# Mutational analysis of a minibinder against a phosphoesterase

The surface covered by the binder combined a helical face, where exposed aromatic side chains lay beside acidic ones, with an adjoining loop. The target was a phosphoesterase from the FCB group, possibly a single domain of it, and the binder was a 79-residue minibinder. All structures and all gains or losses in binding were computed, and none was checked by experiment.

Target sequence: MRIAVLSDTHIPTRLGAIPGRVYEVCAECDLILHAGDVVELEVLHDLERFAPLKAVSGNMDPCDITERYPESLELTIEGFRICMTHGSGPGFGLRERLLRRFQPRNPDIIIYGHSHEFNNDLKDGVLRLNPGAVSSSKGKRSMALLTLEEGSEPKVEKITF

Starting binder: RVVEHRAPDGAVLRVRAPAGRDVRLVQLPPDPDDPSAGPDSVPFLFVVQTPKRPRAKTVTLRPEQSGREFDAEALLARR

Predicted starting complex, target first:
Amino acid sequence: MRIAVLSDTHIPTRLGAIPGRVYEVCAECDLILHAGDVVELEVLHDLERFAPLKAVSGNMDPCDITERYPESLELTIEGFRICMTHGSGPGFGLRERLLRRFQPRNPDIIIYGHSHEFNNDLKDGVLRLNPGAVSSSKGKRSMALLTLEEGSEPKVEKITF
Amino acid sequence: RVVEHRAPDGAVLRVRAPAGRDVRLVQLPPDPDDPSAGPDSVPFLFVVQTPKRPRAKTVTLRPEQSGREFDAEALLARR
């Protein structure tokens, strides 16, 4: 299963529109996961035209988003337990706080955003994935392609644009 | 066969599909941050089903290209 993972789109506050590369990746995937800080709800509607979408709300999201999308969610895909939230507080220690928060849920994967820093590491058997920010400077924008298959290790590809 | 999409402003994208493959053309919102887009350009997403997975490319249609036929395989081969 091919999963487009993105975060921190910040349209229209930081970017004017969804970059074409994001549409290309999403249209080649089976599922879209957005880890929050969307700002304009139409961004999620535009992406959803190309694949099923799940999203969480972030700290910059207005009430029309927070009323529709949860602060966190859980999914099971190809036997992998996934917890997703935007994240909050300082970037320092964020991954550790999220690991502690979701420990009772026994996740295989934690997906988050907030810090705008791409991360793909394994701690205590948990993959901690931050796709980076779509809204970063050109050439430093990122998202992730997550490939899950039962019986295989998760595969993560960083897509920079 | 040729797949066609007509935008509300009259811009027409025409793409020759590979034999036996489904092709979808989707008009995208304008991108004010795209330096390669000129005035009156219209962005599209071109999607073709292949045996392994769908393949997608963005195409920015300039006004002088409206109604011209693009080749699907050539579009996919672009970087």
């Amino acid at each position: 299963m091919r999963i487009a993972v993105l975060s921190d789109t910040h349209i229209p506050t930081r970017l004017g529109a969804i970059p074409g590369r994001v549409y290309e990746v999403c249209a080649e995937c089976d599922l879209i996961l957005h880890a929050g800080d969307v700002v304009e709800l139409e961004v999620l509607h535009d992406l959803e035209r190309f694949a099923p979408l799940k999203a969480v709300s972030g700290n910059m999201d207005p009430c029309d988003i927070t009323e529709r999308y949860p602060e966190s969610l859980e999914l099971t895909i190809e036997g992998f337990r996934i917890c997703m939230t935007h994240g909050s507080g300082p970037g320092f220690g964020l991954r550790e706080r999220l690991l502690r928060r979701f420990q009772p849920r026994n996740p295989d994967i934690i997906i988050y955003g907030h810090s705008h820093e791409f991360n793909n590491d394994l701690k205590d058997g948990v993959l901690r994935l931050n796709p980076g920010a779509v809204s970063s400077s050109k050439g430093k924008r990122s998202m992730a392609l997550l490939t899950l298959e039962e019986g295989s290790e998760p595969k993560v590809e960083k897509i920079t644009f | 066969r040729v797949v066609e999409h007509r935008a509300p402003d009259g811009a027409v994208l025409r793409v020759r599909a590979p034999a036996g493959r489904d092709v979808r053309l989707v008009q995208l919102p304008p991108d004010p941050d795209d330096p390669s887009a000129g005035p009156d350009s219209v962005p599209f997403l071109f999607v073709v089903q292949t045996p392994k997975r769908p393949r997608a490319k963005t195409v920015t249609l300039r006004p002088e290209q409206s109604g011209r036929e693009f080749d699907a395989e050539a579009l996919l081969a672009r970087r």

Initially, binder V26, L28 and L45 lay against the patch formed by target Y23 and F50. Binder A56 and T58, on the fifth strand, made backbone hydrogen bonds to target E28 and E24, while a binder loop reached target G16 and A17. Mutations below always refer to the binder.

## Trial 1: R24→V, V26→Q, L45→F and T58→V

Predicted affinity decreased sharply with these mutations. Q26 only grazed target F50, against which valine had packed, and F45 traded contact with target E24 for A27. V58 kept the backbone hydrogen bond to target E24 but lacked threonine's hydroxyl for the other. Poorer coverage of the aromatic patch may have contributed.

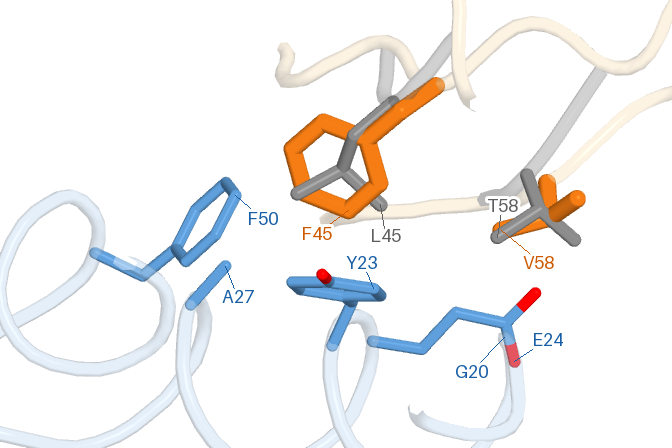
L45→F and T58→V near target G20, Y23, E24, A27 and F50, with old side chains gray, new ones orange and target residues blue. In every panel, a dashed line is a polar contact in that particular model; the text follows the consensus of the predictions, so the two can differ.

## Trial 2: R24→Y, V26→P, L45→E and R53→F

This variant was predicted to bind far more weakly and could not be placed reliably on the target. Glutamate put a negative charge where leucine had touched target Y23, E24 and F50, and proline probably disturbed the third strand. Any benefit of removing binder R53 from beside the like-charged target R2 was hidden.

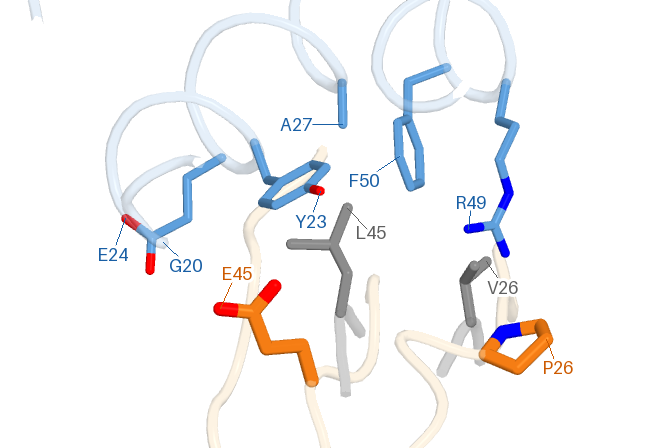
L45→E and V26→P overlaid on the earlier pose, near target Y23, E24 and F50.

## Trial 3: R24→W, P32→Y, P54→W and T58→N

The set was predicted to impair binding severely, leaving the binding mode uncertain. Three large aromatics entered at once, two replacing prolines that had bordered target G16 and E28 and may have shaped the backbone. Asparagine also suits a strand less well than the threonine that had bonded to target E24.

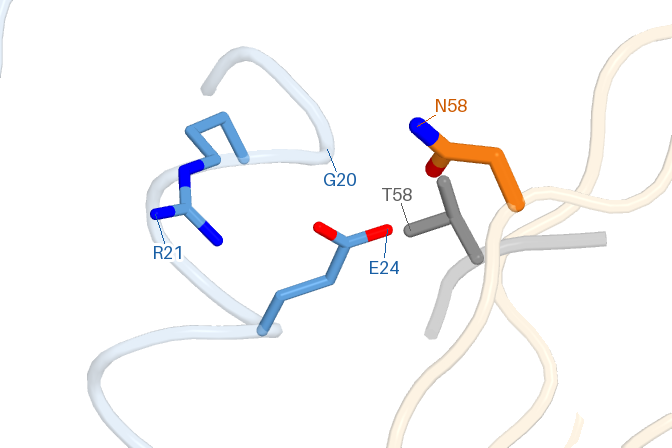
T58→N beside target G20, R21 and E24.

## Trial 4: A11→L, V26→A, K57→R and T58→V

Predicted affinity increased, and this variant became the current lead. Binder K57 had scarcely reached target E24, whereas R57 formed a salt bridge with target E28, a plausible source of the gain. A26 still packed against target F50, and L11 made no lasting contact. V58 retained its packing and backbone hydrogen bond, suggesting that the hydroxyl was dispensable and that T58→V alone did not explain trial 1.

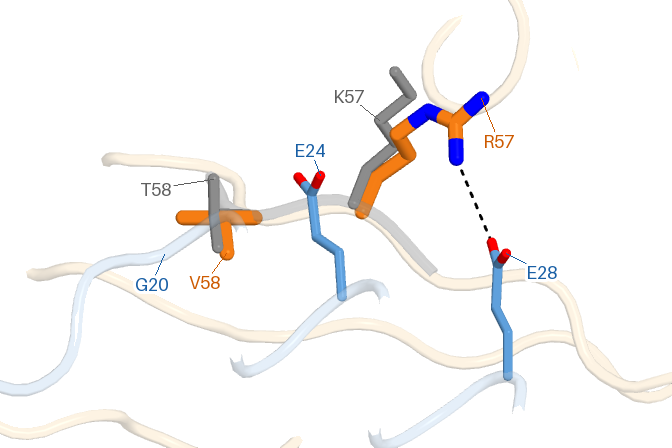
T58→V and K57→R with target G20, E24 and E28.

## Trial 5: P32→A, P35→L and L45→R

The result was expected to be a much weaker binder than the current lead, and no dependable complex emerged. Arginine placed a charge at the largely nonpolar site between target Y23 and F50, despite the nearby acid E24. Losing the prolines near target G16 and K138 may also have loosened the binder loop.

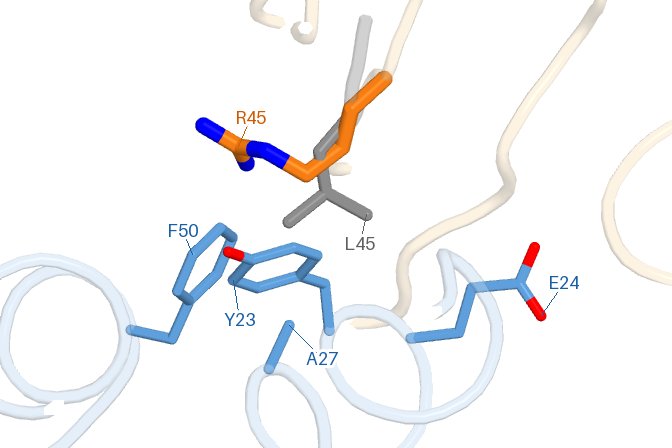
L45→R among target Y23, E24, A27 and F50.

## Trial 6: P32→S, P35→Q, V47→Y and V58→H

These mutations were predicted to impair binding greatly. S32, Q35 and Y47 made no persistent contacts, giving up packing on target G16 and light touches on K138 and A27. Binder P54 also left target E28. H58 added a hydrogen bond to target E24, and binder P29 met target Y23 and D46, but these gains apparently did not compensate.

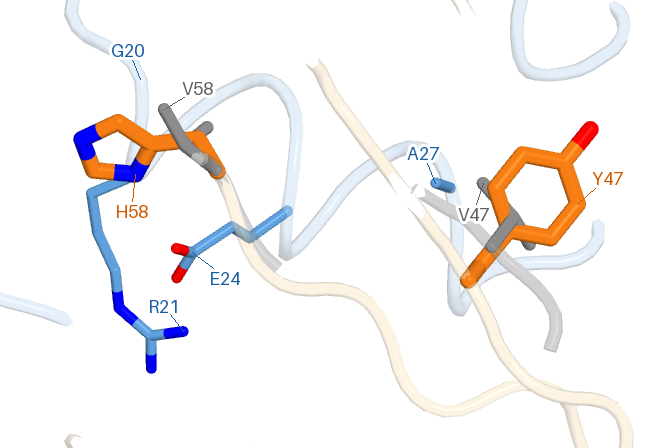
V58→H and V47→Y near target G20, R21, E24 and A27.

## Trial 7: A26→G, L45→Y and A56→D

Predicted affinity fell steeply, and the binder's position became uncertain. Glycine removed the methyl group that had touched target F50, while tyrosine demanded more room than leucine on the aromatic patch. D56 introduced an acid beside target E24 and E28, where repulsion was likely.

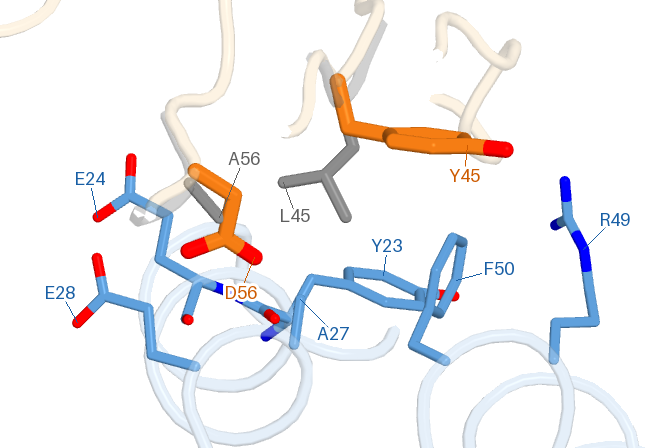
L45→Y and A56→D overlaid on the earlier pose, near target Y23, E24, E28 and F50.

## Trial 8: P8→D, D9→N, V47→I and A74→E

This variant was predicted to bind more tightly and replaced the current lead. Valine at binder position 47 had only brushed target A27, but isoleucine, one carbon larger, packed against both A27 and F50. The other three positions made no steady target contact. Fuller hydrophobic packing was the likeliest explanation, although it was not isolated, and a salt bridge from binder R55 to target E28 was lost.

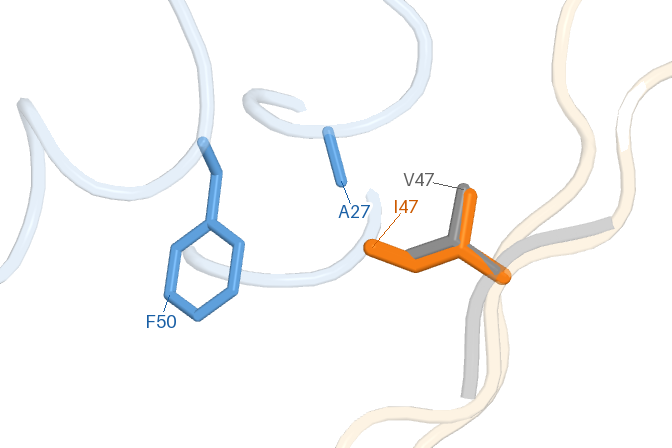
V47→I beside target A27 and F50.

## Trial 9: R24→E, Q27→D, D33→S and R53→Y

A large decrease in predicted affinity followed, with no trustworthy pose. In the current lead, binder R24 packed on target F50 and hydrogen-bonded to the backbone of target R49, a bond that glutamate could not donate. Binder Q27 and D33 had bonded to target R49 and G16, respectively. Again, removing the charge beside target R2 did not rescue the combination.

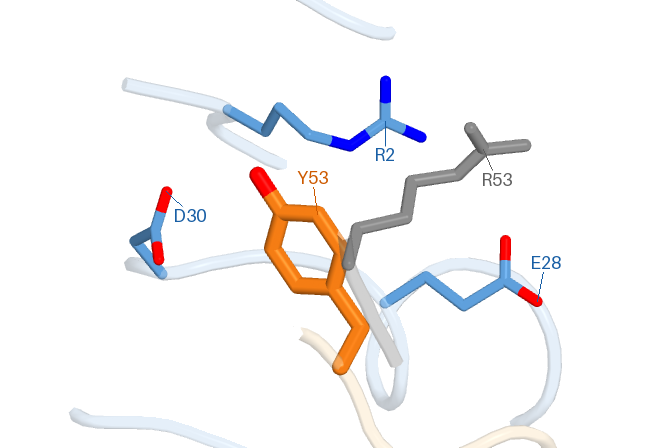
R53→Y near target R2, E28 and D30.

## Trial 10: R24→W, A26→D, L45→K and A56→T

This combination was expected to be a far weaker binder and yielded no convincing complex. D26 and K45 both brought charges to positions that had covered target F50, probably making burial costly. Tryptophan replaced the hydrogen-bonding R24, and the branched T56 may have crowded target E24.

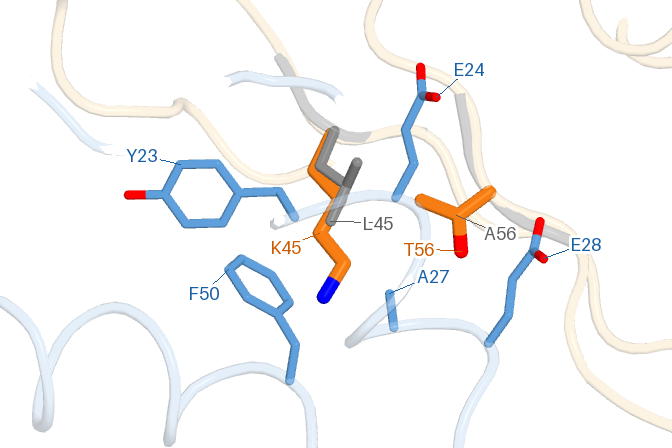
L45→K and A56→T overlaid on the earlier pose, near target Y23, E24, E28 and F50.

## Trial 11: D33→E, F46→V and Q49→R

These mutations were predicted to improve binding and were carried forward as the current lead. Binder D33 had hydrogen-bonded to the backbone of target G16, whereas E33 formed a salt bridge with target R141. Binder R55 also regained its bridge to target E28. The two ion pairs could account for the gain, though indirect effects of binder V46 and R49, neither in steady target contact, could not be excluded.

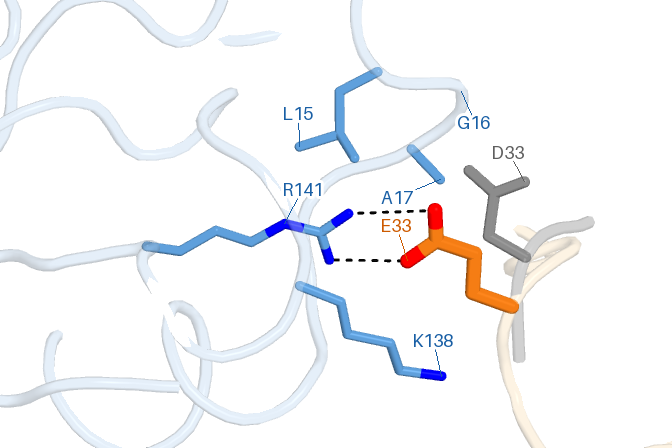
D33→E near target G16, K138 and R141.

## Trial 12: R24→Y, D31→A and E33→D

The variant was predicted to bind more weakly. Y24 lost arginine's contacts with target R49 and F50, and A31 only skimmed target A17, where aspartate had packed. D33 returned to the backbone of target G16 in place of the R141 salt bridge. Each mutation thus gave up an interaction, and their shares could not be separated.

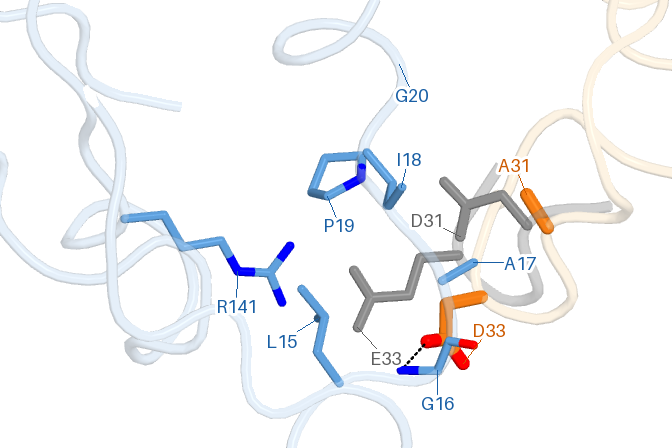
E33→D and D31→A near target G16, A17 and R141.

## Trial 13: E4→A, L28→G and E33→D

Predicted affinity decreased substantially. Glycine abolished the packing of binder L28 on target Y23 and F50, and binder D31 shifted from target A17 to P19 and G20. Position 4 remained outside the interface. Here D33 did bridge to target R141, so the shorter acid could reach it, and the missing leucine seemed the more probable cause.

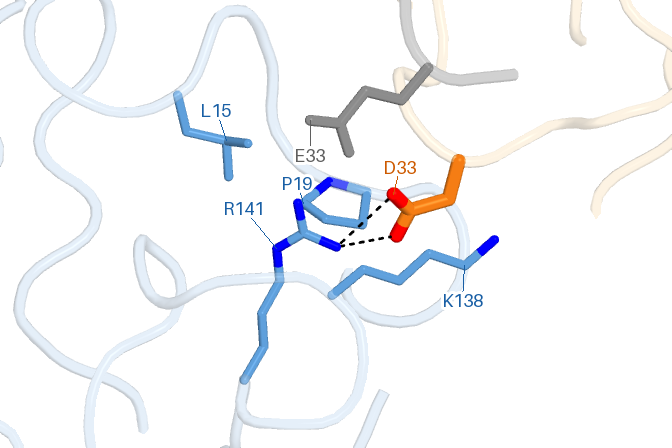
E33→D near target L15, P19, K138 and R141.

## Trial 14: A26→G, L28→P and R57→I

Binding was predicted to be strongly impaired. P28 still touched target Y23 and F50, but G26 hardly reached F50, and binder R24 and I47 lost their packing on it. I57 gave up the salt bridge that R57 made with target E24 in the current lead, while also removing a like charge near target R21. New loop contacts with target G20, Y23 and D46 apparently did not offset these losses.

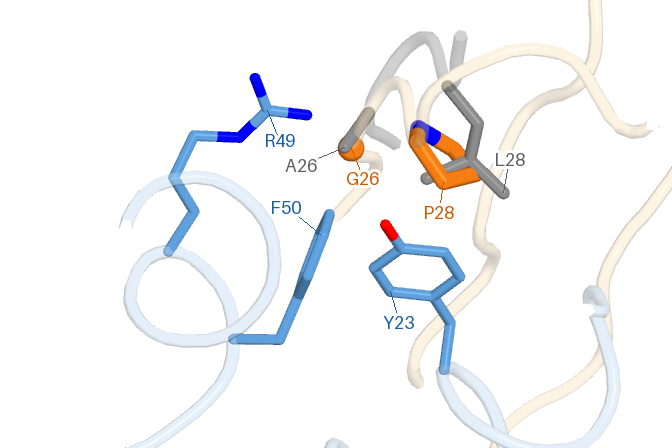
L28→P and A26→G beside target Y23, R49 and F50.

## Trial 15: D31→A, L45→E and R57→N

This variant was predicted to bind much more weakly, and its placement was unreliable. E45 again put an acid beside the aromatic patch and target E24, while the neutral N57 could not form a salt bridge to E24. Alanine also shortened the side chain that had rested on target A17.

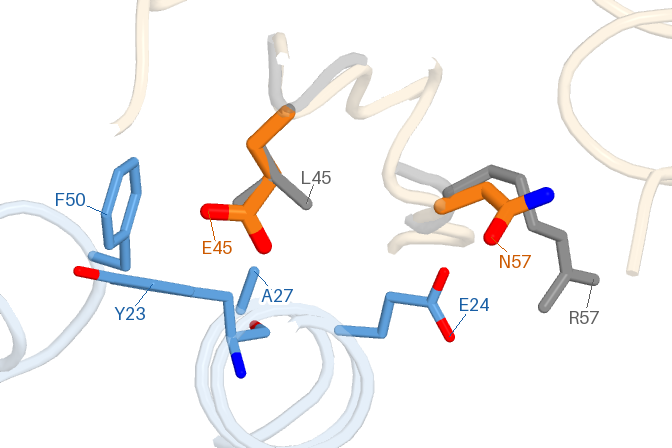
L45→E and R57→N overlaid on the earlier pose, near target Y23, E24 and F50.

## Trial 16: L28→K, P29→A and A56→Q

A considerably weaker binder was expected from these mutations, again without a credible pose. Lysine replaced a hydrophobic contact with target Y23 and F50, and alanine removed the neighbouring proline's backbone constraint. Glutamine may have been too large where binder A56 lay close against target E24.

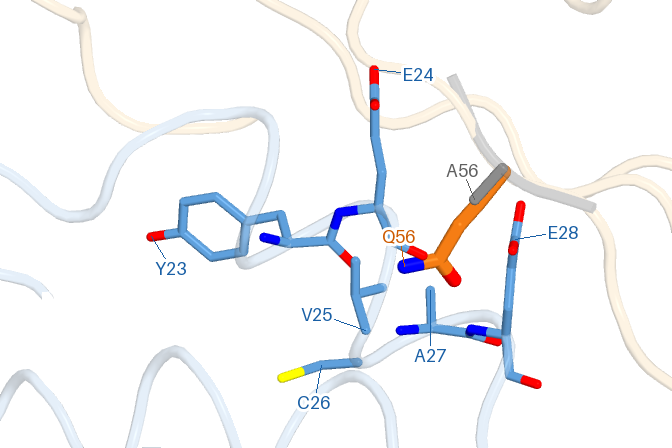
A56→Q overlaid on the earlier pose, near target Y23, E24, A27 and E28.

## The resulting design

The best design came from trial 11 and retained the mutations of trials 4 and 8. It was predicted to bind far more tightly than the starting binder, with a confidently modelled interface.

Final binder: RVVEHRADNGLVLRVRAPAGRDVRLAQLPPDPEDPSAGPDSVPFLVIVRTPKRPRARVVTLRPEQSGREFDAEELLARR

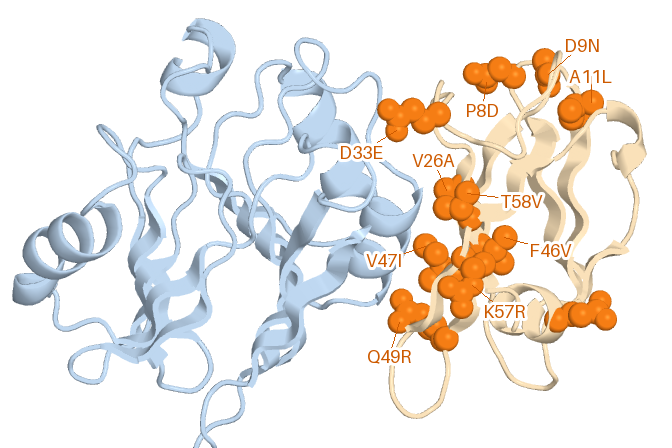
The final complex, with the target pale blue, the binder pale orange and side chains differing from the start as orange spheres.

## What the target favored

Because mutations always came in groups, preferences at single positions remained inferences. The predictions favored aliphatic coverage of target Y23, A27 and F50, using leucine at binder positions 28 and 45, isoleucine at 47 and alanine at 26. Binder R24 bordered this patch, packing on target F50 and bonding to the backbone of target R49.

Along target E24 and E28, they favored a strand with a small residue at binder position 56 and valine at 58, both hydrogen-bonding through the backbone, and arginines at 55 and 57 for salt bridges. In the binder loop, they favored D31 against target A17 and glutamate at 33 paired with target R141.

The changes to avoid were those seen only in variants with lower predicted affinity: charged or aromatic residues at binder position 45, glycine or charge at 26 and 28, larger side chains at 56, and loss of R24, R57 or the loop prolines.